A tryptophan lies among the aromatic side chains of a patch of strands on our target, an (S)-ureidoglycine aminohydrolase cupin domain-containing protein.

The target sequence is: MSALAGVAVPSARIARKSAPVRSRASRVVVRAATTTSAQGIVVVTDPSQEEIAKCKSWGTWGCEASKFPWTYGSAETCYLLAGEVTVTPDGGEPVSFKAGDIVTFPAGMSCTWDVKVAVKKHFNFH

Our starting minibinder, of 94 residues, is: DEAKRAALRLISKLIELAEGDDFEENARIALDRARIRRERLIRDFPGLKPLINAFISQFEWVLERLSEGEFFVGGVRSDFLAQLRNIREAIRRQ

Folding the sequences together gives this model.
């Protein structure tokens, strides 16, 4: 399993021989941007190296610029090595992502993939 | 037309096979049958090339690793069947 907890900096080490108090606010990491669409597509921009390394153990798939329907029976996570893609859930709003992003698609979603620039990605199912 | 009917019969048979009891073995057989017919399907339905290739390439990778415990079998079965049904519907719309 991947690391499931967020990163936390210990702050409660105050004693009389005190280490300096370190607040979580002073150690706030500017996180990669994560967005979740109304239909549950999650896009992580600038993911961590640990997240990327996990994805790179998975198989790869790619295709030329094209447009095609796709249906997710289970959730899928992918990391784009190349490409620009817009995925539009049936009856939902379009979501765009590109090389460098990690994207998770929810189980049960039917959509249209619009590959604008040829794509290559690592992928796995949940 | 005849190409469409033959393709629909093929995909429906693959779905029935994959719905059977031994999913891992039956999915491998269904995928092999799809791969044998890949060039004919793409020739008859060129707009479906990315969908057909995606199905075959993704599940070749997945099924090879399924016995190694890397995937939840129920999720793989769900995706495999969902994609065959999606392909069947895409052919119907041609």
């Amino acid at each position: 399993m991947s690391a499931l907890a967020g990163v936390a900096v210990p702050s409660a080490r105050i004693a009389r021989k005190s280490a300096p108090v370190r607040s979580r606010a002073s150690r706030v990491v500017v996180r990669a941007a994560t967005t979740t669409s109304a239909q549950g597509i999650v896009v992580v921009t600038d993911p961590s190296q640990e997240e990327i390394a996990k994805c790179k153990s998975w198989g790869t798939w790619g295709c030329e610029a094209s447009k095609f329907p796709w249906t997710y029976g289970s959730a899928e996570t992918c990391y784009l090595l190349a490409g620009e893609v817009t995925v539009t859930p049936d009856g939902g709003e379009p979501v765009s992502f590109k090389a460098g992003d990690i994207v998770t698609f929810p189980a049960g979603m039917s959509c249209t993939w619009d590959v604008k620039v040829a794509v290559k990605k690592h992928f796995n199912f949940h | 037309d005849e190409a469409k009917r033959a393709a629909l019969r093929l995909i429906s048979k693959l779905i029935e096979l994959a719905e059977g009891d031994d999913f891992e073995e039956n999915a491998r057989i269904a995928l092999d049958r799809a791969r044998i017919r890949r060039e004919r399907l793409i020739r008859d339905f060129p707009g479906l090339k990315p969908l057909i290739n995606a199905f075959i390439s993704q599940f070749e990778w997945v099924l090879e690793r399924l016995s190694e415990g890397e995937f939840f079998v129920g999720g793989v079965r769900s995706d495999f069947l969902a994609q065959l049904r999606n392909i069947r519907e895409a052919i119907r719309r041609q």

That tryptophan is the target's W70. The binder's helix 3 lies against it and against target residues W61, F68, F123 and F125, while helix 4 follows the target from P69 to S74. Every structure and binding effect here comes from computation, with nothing measured. We compare each mutant of the binder with the baseline, the best design so far.

## D79->L

What does D79->L in helix 4 do to binding? It greatly reduces it, by prediction. The aspartate hydrogen-bonds to the target's G73 backbone and to both backbone and side chain of S74. A leucine side chain cannot make these bonds, which may be why the mutant has no reliable placement.

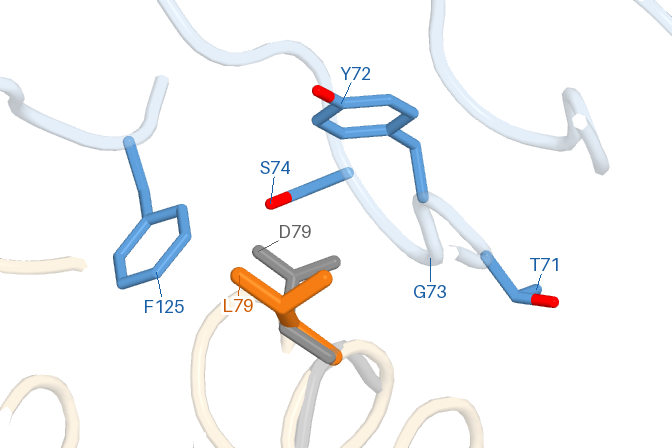
D79->L is overlaid on the earlier pose, with the old side chain gray, the new one orange, and target residues including G73, S74 and F125 blue. Throughout, dashed lines are the polar contacts of just the one model drawn; the description keeps to bonds found in a majority of the models.

## P50->H

Is P50->H in helix 3 harmful or helpful? Harmful, the prediction suggests. Histidine meets the target's S66 and F68 as proline does, but the binder shifts, perhaps to accommodate the larger ring.

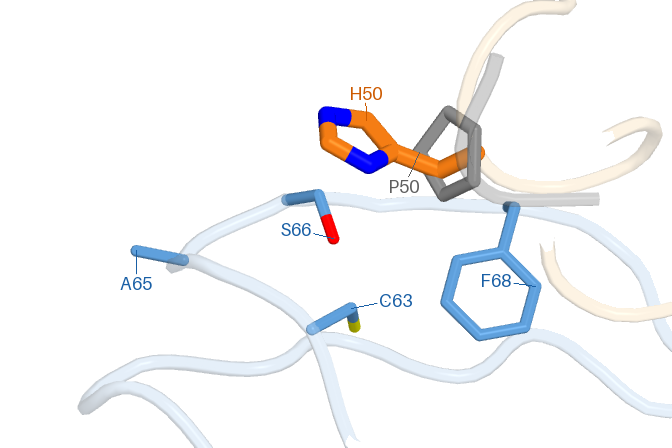
P50->H appears beside target residues S66 and F68.

## D79->G

What's the verdict on D79->G? Unfavourable, with weaker predicted binding. Glycine only grazes the target's G73, giving up the aspartate's hydrogen bonds and its contact with target F125. Both replacements lose those bonds, so the polar tip probably matters.

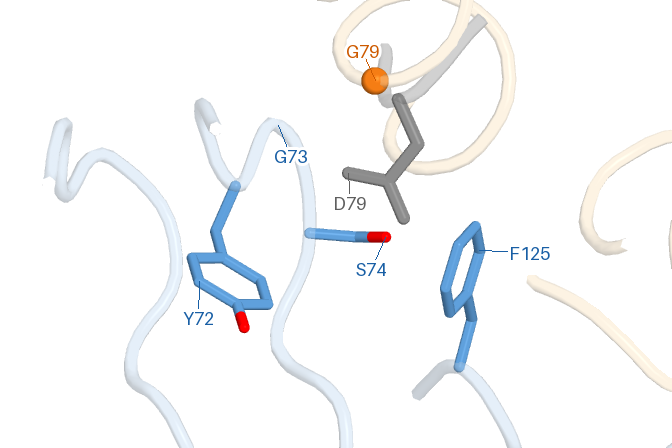
D79->G is shown with target residues G73, S74 and F125.

## P50->K

Would P50->K make this a worse binder or a better one? Far worse, as modelled. Proline rests against the target's S66 and F68, whereas lysine leaves no dependable complex to inspect. Taken with histidine, this suggests a preference for something compact.

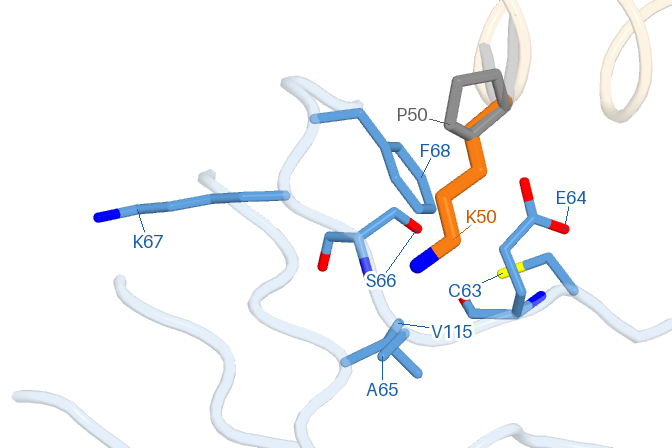
P50->K is overlaid on the earlier pose near target S66 and F68.

## Q83->G

Could Q83->G in helix 4 give the binder a tighter hold? No, a much looser one is expected. Glutamine lies against the target's W70 and hydrogen-bonds to its T71 backbone. Glycine has no side chain for either job, and the binder's position becomes uncertain.

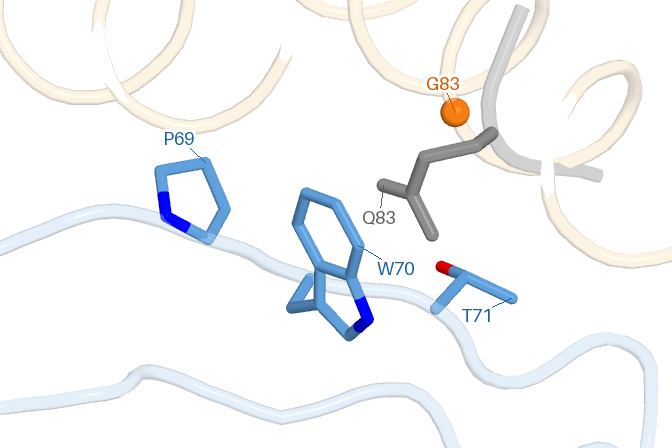
Q83->G is shown with target P69, W70 and T71.

## A90->L

How does A90->L in helix 4 affect binding? Predicted binding falls. Leucine presses on the target's P69, which alanine only brushes, but the binder's N86 loses its hydrogen bond to that proline's backbone. The added packing seems a poor trade.

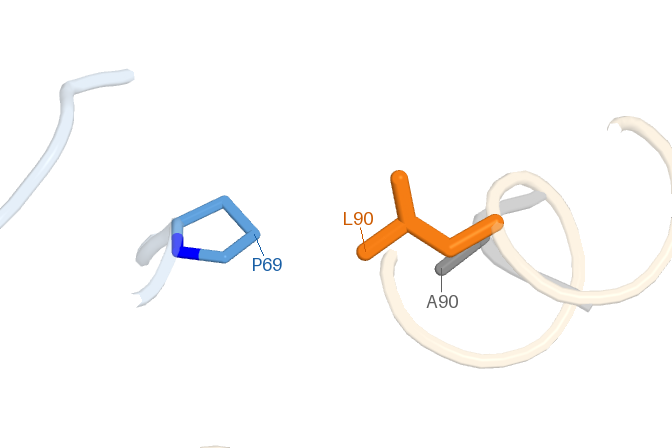
A90->L appears by target P69, with the old binder overlaid on the new pose.

## A82->N

Does A82->N in helix 4 help or harm? It does considerable harm to computed binding. Both residues touch the target's T71, so the contacts do not explain the drop.

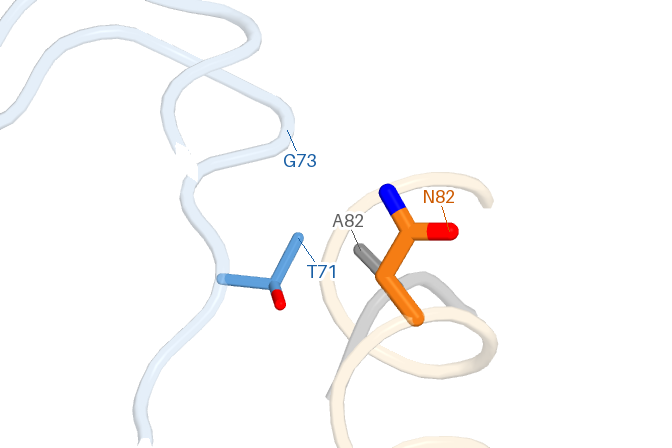
A82->N is drawn beside target T71 and G73.

## Q83->F

How should we judge Q83->F? Unfavourably, with far weaker predicted binding. An aromatic ring might seem a good partner for the target's W70, but it cannot supply glutamine's hydrogen bond to target T71. No convincing arrangement emerges.

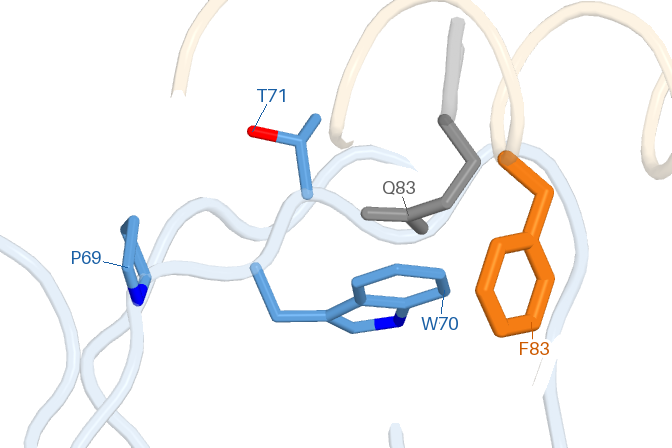
Q83->F appears with target W70 and T71.

## N86->G

Would the binder fare worse or better with N86->G in helix 4? Much worse, the calculation says. Asparagine hydrogen-bonds to the target's P69 backbone and touches its P69 and T71. Without it the binder cannot be placed confidently, suggesting another anchor along this strand.

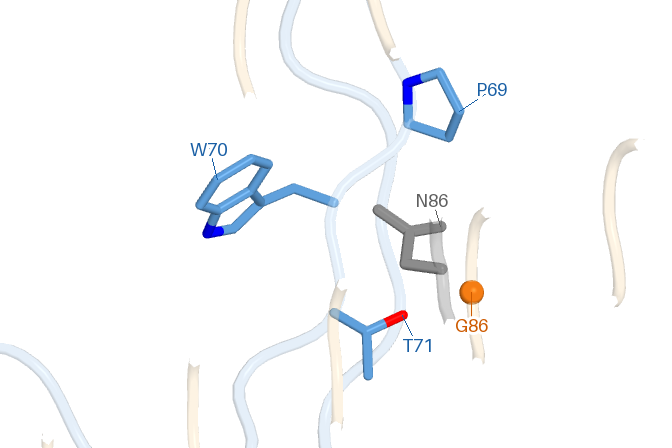
N86->G is shown with target P69, W70 and T71.

## A54->S

Might A54->S in helix 3 tighten the grip? No, the modelled grip is far looser. Serine meets the target's W61 and W70 just as alanine does. The contacts offer no explanation, though burying a hydroxyl against these rings may be costly.

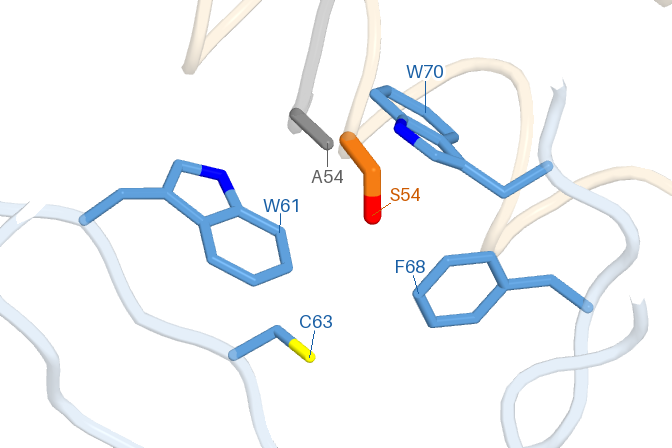
A54->S is drawn among target W61, F68 and W70.

## Q83->M

What follows from Q83->M? Sharply reduced binding is predicted, with no trustworthy placement. Methionine has roughly glutamine's reach but lacks the amide that bonds to the target's T71, so size alone appears insufficient.

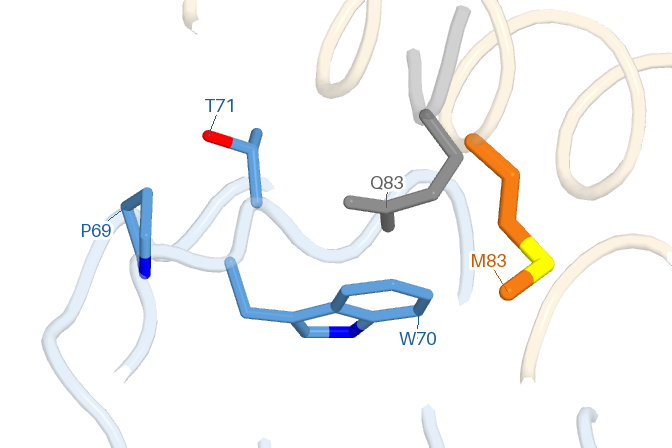
Q83->M appears beside target W70 and T71.

## S57->R

Is S57->R in helix 3 a help or a hindrance? A hindrance to predicted binding. Serine hydrogen-bonds to the target's W61, while arginine hardly meets it, a plausible cause of the decline. Elsewhere, binder Q58 gains contact with target F125, and binder F71 loses target N124.

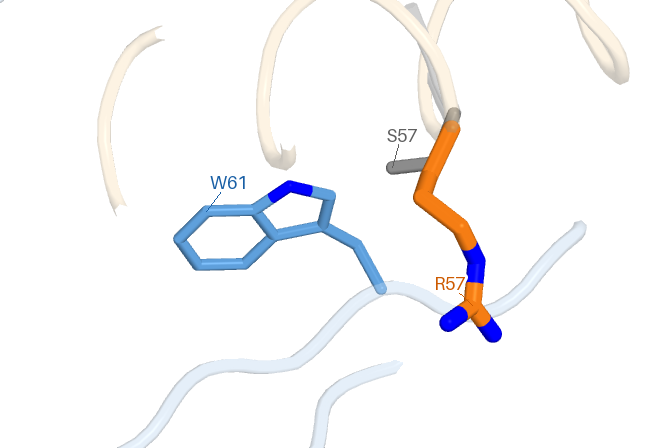
S57->R is shown with the target's W61.

## Q83->H

What do we make of Q83->H? It is unfavourable, with much weaker binding expected and an uncertain complex. Histidine can form hydrogen bonds, but its ring presumably cannot reproduce glutamine's fit to the target's W70 and T71.

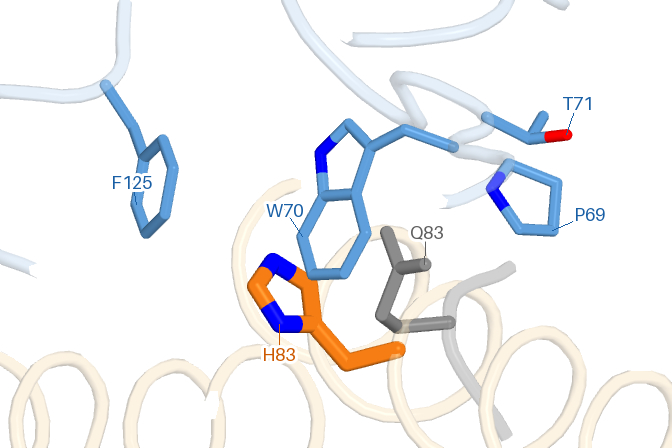
Q83->H is drawn with target W70, T71 and F125.

## A82->Y

Suppose we take A82->Y: is binding worse or better? Far worse, by prediction. Tyrosine keeps alanine's contact with target T71 and adds target G73, but the binder's L51 and F71 lose target P69 and N124, respectively. Asparagine also fares badly here, so room may be limited.

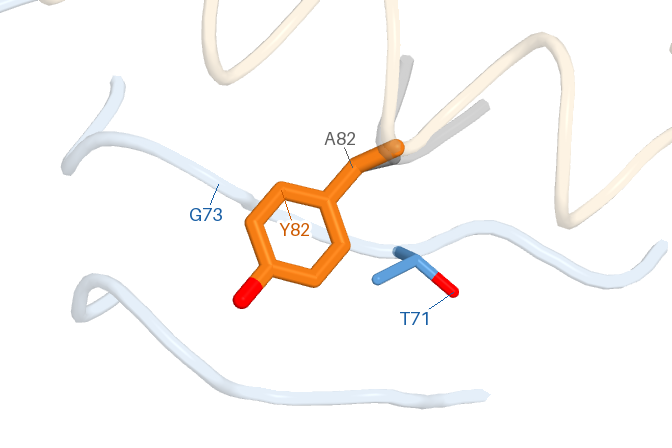
A82->Y appears beside target T71 and G73.

## Q83->W

Could Q83->W strengthen the hold? No, the computed hold is much weaker, and no settled arrangement is found. Small, flexible and aromatic replacements all fare alike, suggesting that glutamine's combination of packing against target W70 and bonding to target T71 is hard to imitate.

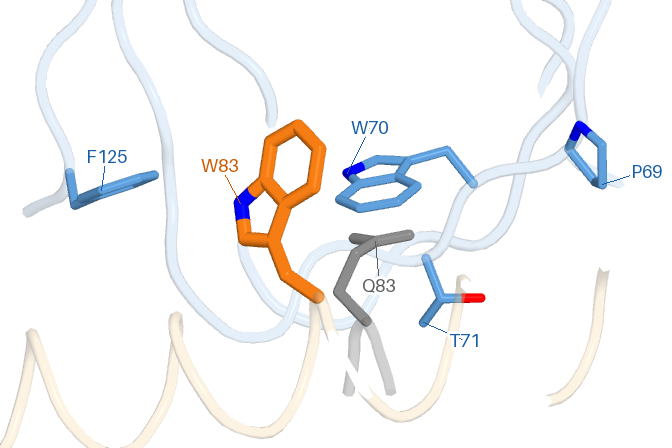
Q83->W is shown with target W70, T71 and F125.

## G75->L

What is the consequence of G75->L in helix 4? Greatly enhanced binding is predicted. Glycine scarcely reaches the target's S74, whereas leucine nestles against its S74, F125 and H126. Covering this surface with a hydrophobic side chain probably outweighs the contacts lost between binder Q58 and target W70, and between binder F71 and target N124. Leucine may also steady the helix. This mutant replaces the starting design as the baseline.

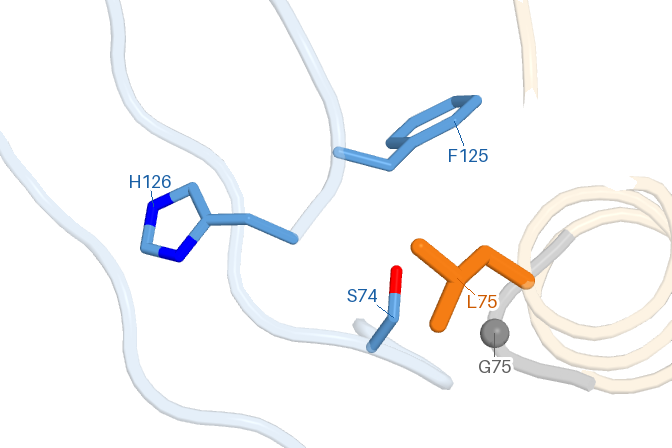
G75->L is drawn with target S74, F125 and H126.

## E89->R

Is adding E89->R in helix 4 harmful or helpful? Helpful, according to the prediction. Glutamate has no consistent partner on the target, while arginine hydrogen-bonds to target T71. Its length and its ability to donate hydrogen bonds likely suit this spot. The baseline now carries L75 and R89.

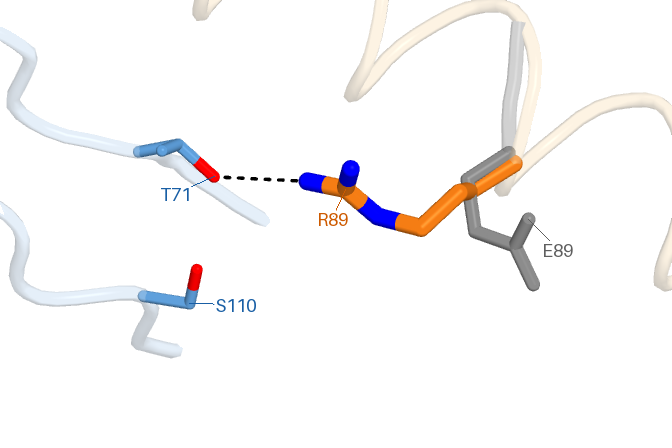
E89->R appears with target T71 and S110.

## W61->H

What's the verdict on W61->H, in the binder's own helix 3? Favourable: predicted binding improves. In the baseline, this tryptophan packs only against the target's G59, while histidine meets both that glycine and target F123. Binder Q58 also regains target W70, and binder F71 regains target N124, so the smaller ring may let the binder seat more closely. The mutation is kept.

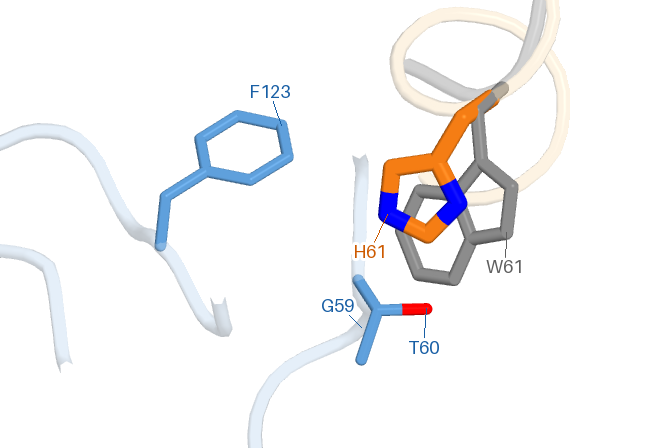
The binder's W61->H is shown with target G59, T60 and F123.

## What the target wants

The best design overall combines G75->L, E89->R and W61->H. It is predicted to bind far better than the start, with a confidently modelled interface.

Its sequence is: DEAKRAALRLISKLIELAEGDDFEENARIALDRARIRRERLIRDFPGLKPLINAFISQFEHVLERLSEGEFFVGLVRSDFLAQLRNIRRAIRRQ

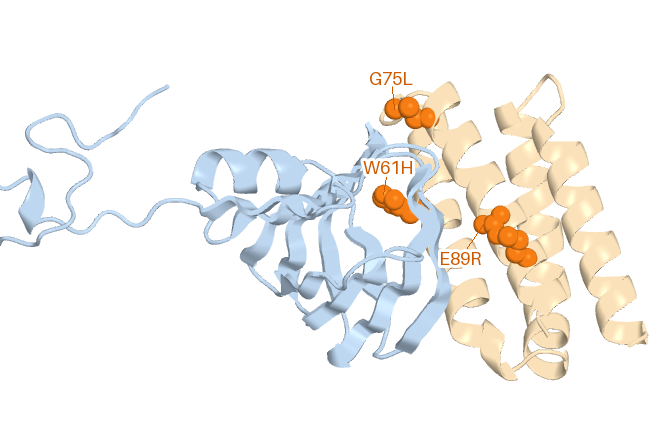
The whole final complex shows the target in pale blue, the binder in pale orange, and the side chains changed from the start as orange spheres.

Along the target's stretch from P69 to S74, the predictions favour polar side chains that reach the backbone. The binder's D79 bonds to target G73 and S74, its Q83 to target T71, and its N86 to target P69. Every replacement tried at these positions weakens predicted binding. Binder S57 adds a hydrogen bond to target W61. Arginine is favoured at binder position 89, although its bond to target T71 is not among the final design's steady contacts.

Against the aromatic surface, the predictions favour a close fit. The binder's compact P50 meets target F68, and its A54, L51 and Q58 gather around target W70. Histidine at binder position 61 suits target G59 and F123, while the binder's hydrophobic V62, F71, L75 and V76 cover target F125.

In the binder, the predictions argue against extra bulk at positions 50, 57, 82 and 90, a hydroxyl at 54, and any trade of a hydrogen bond to the target's backbone for more packing.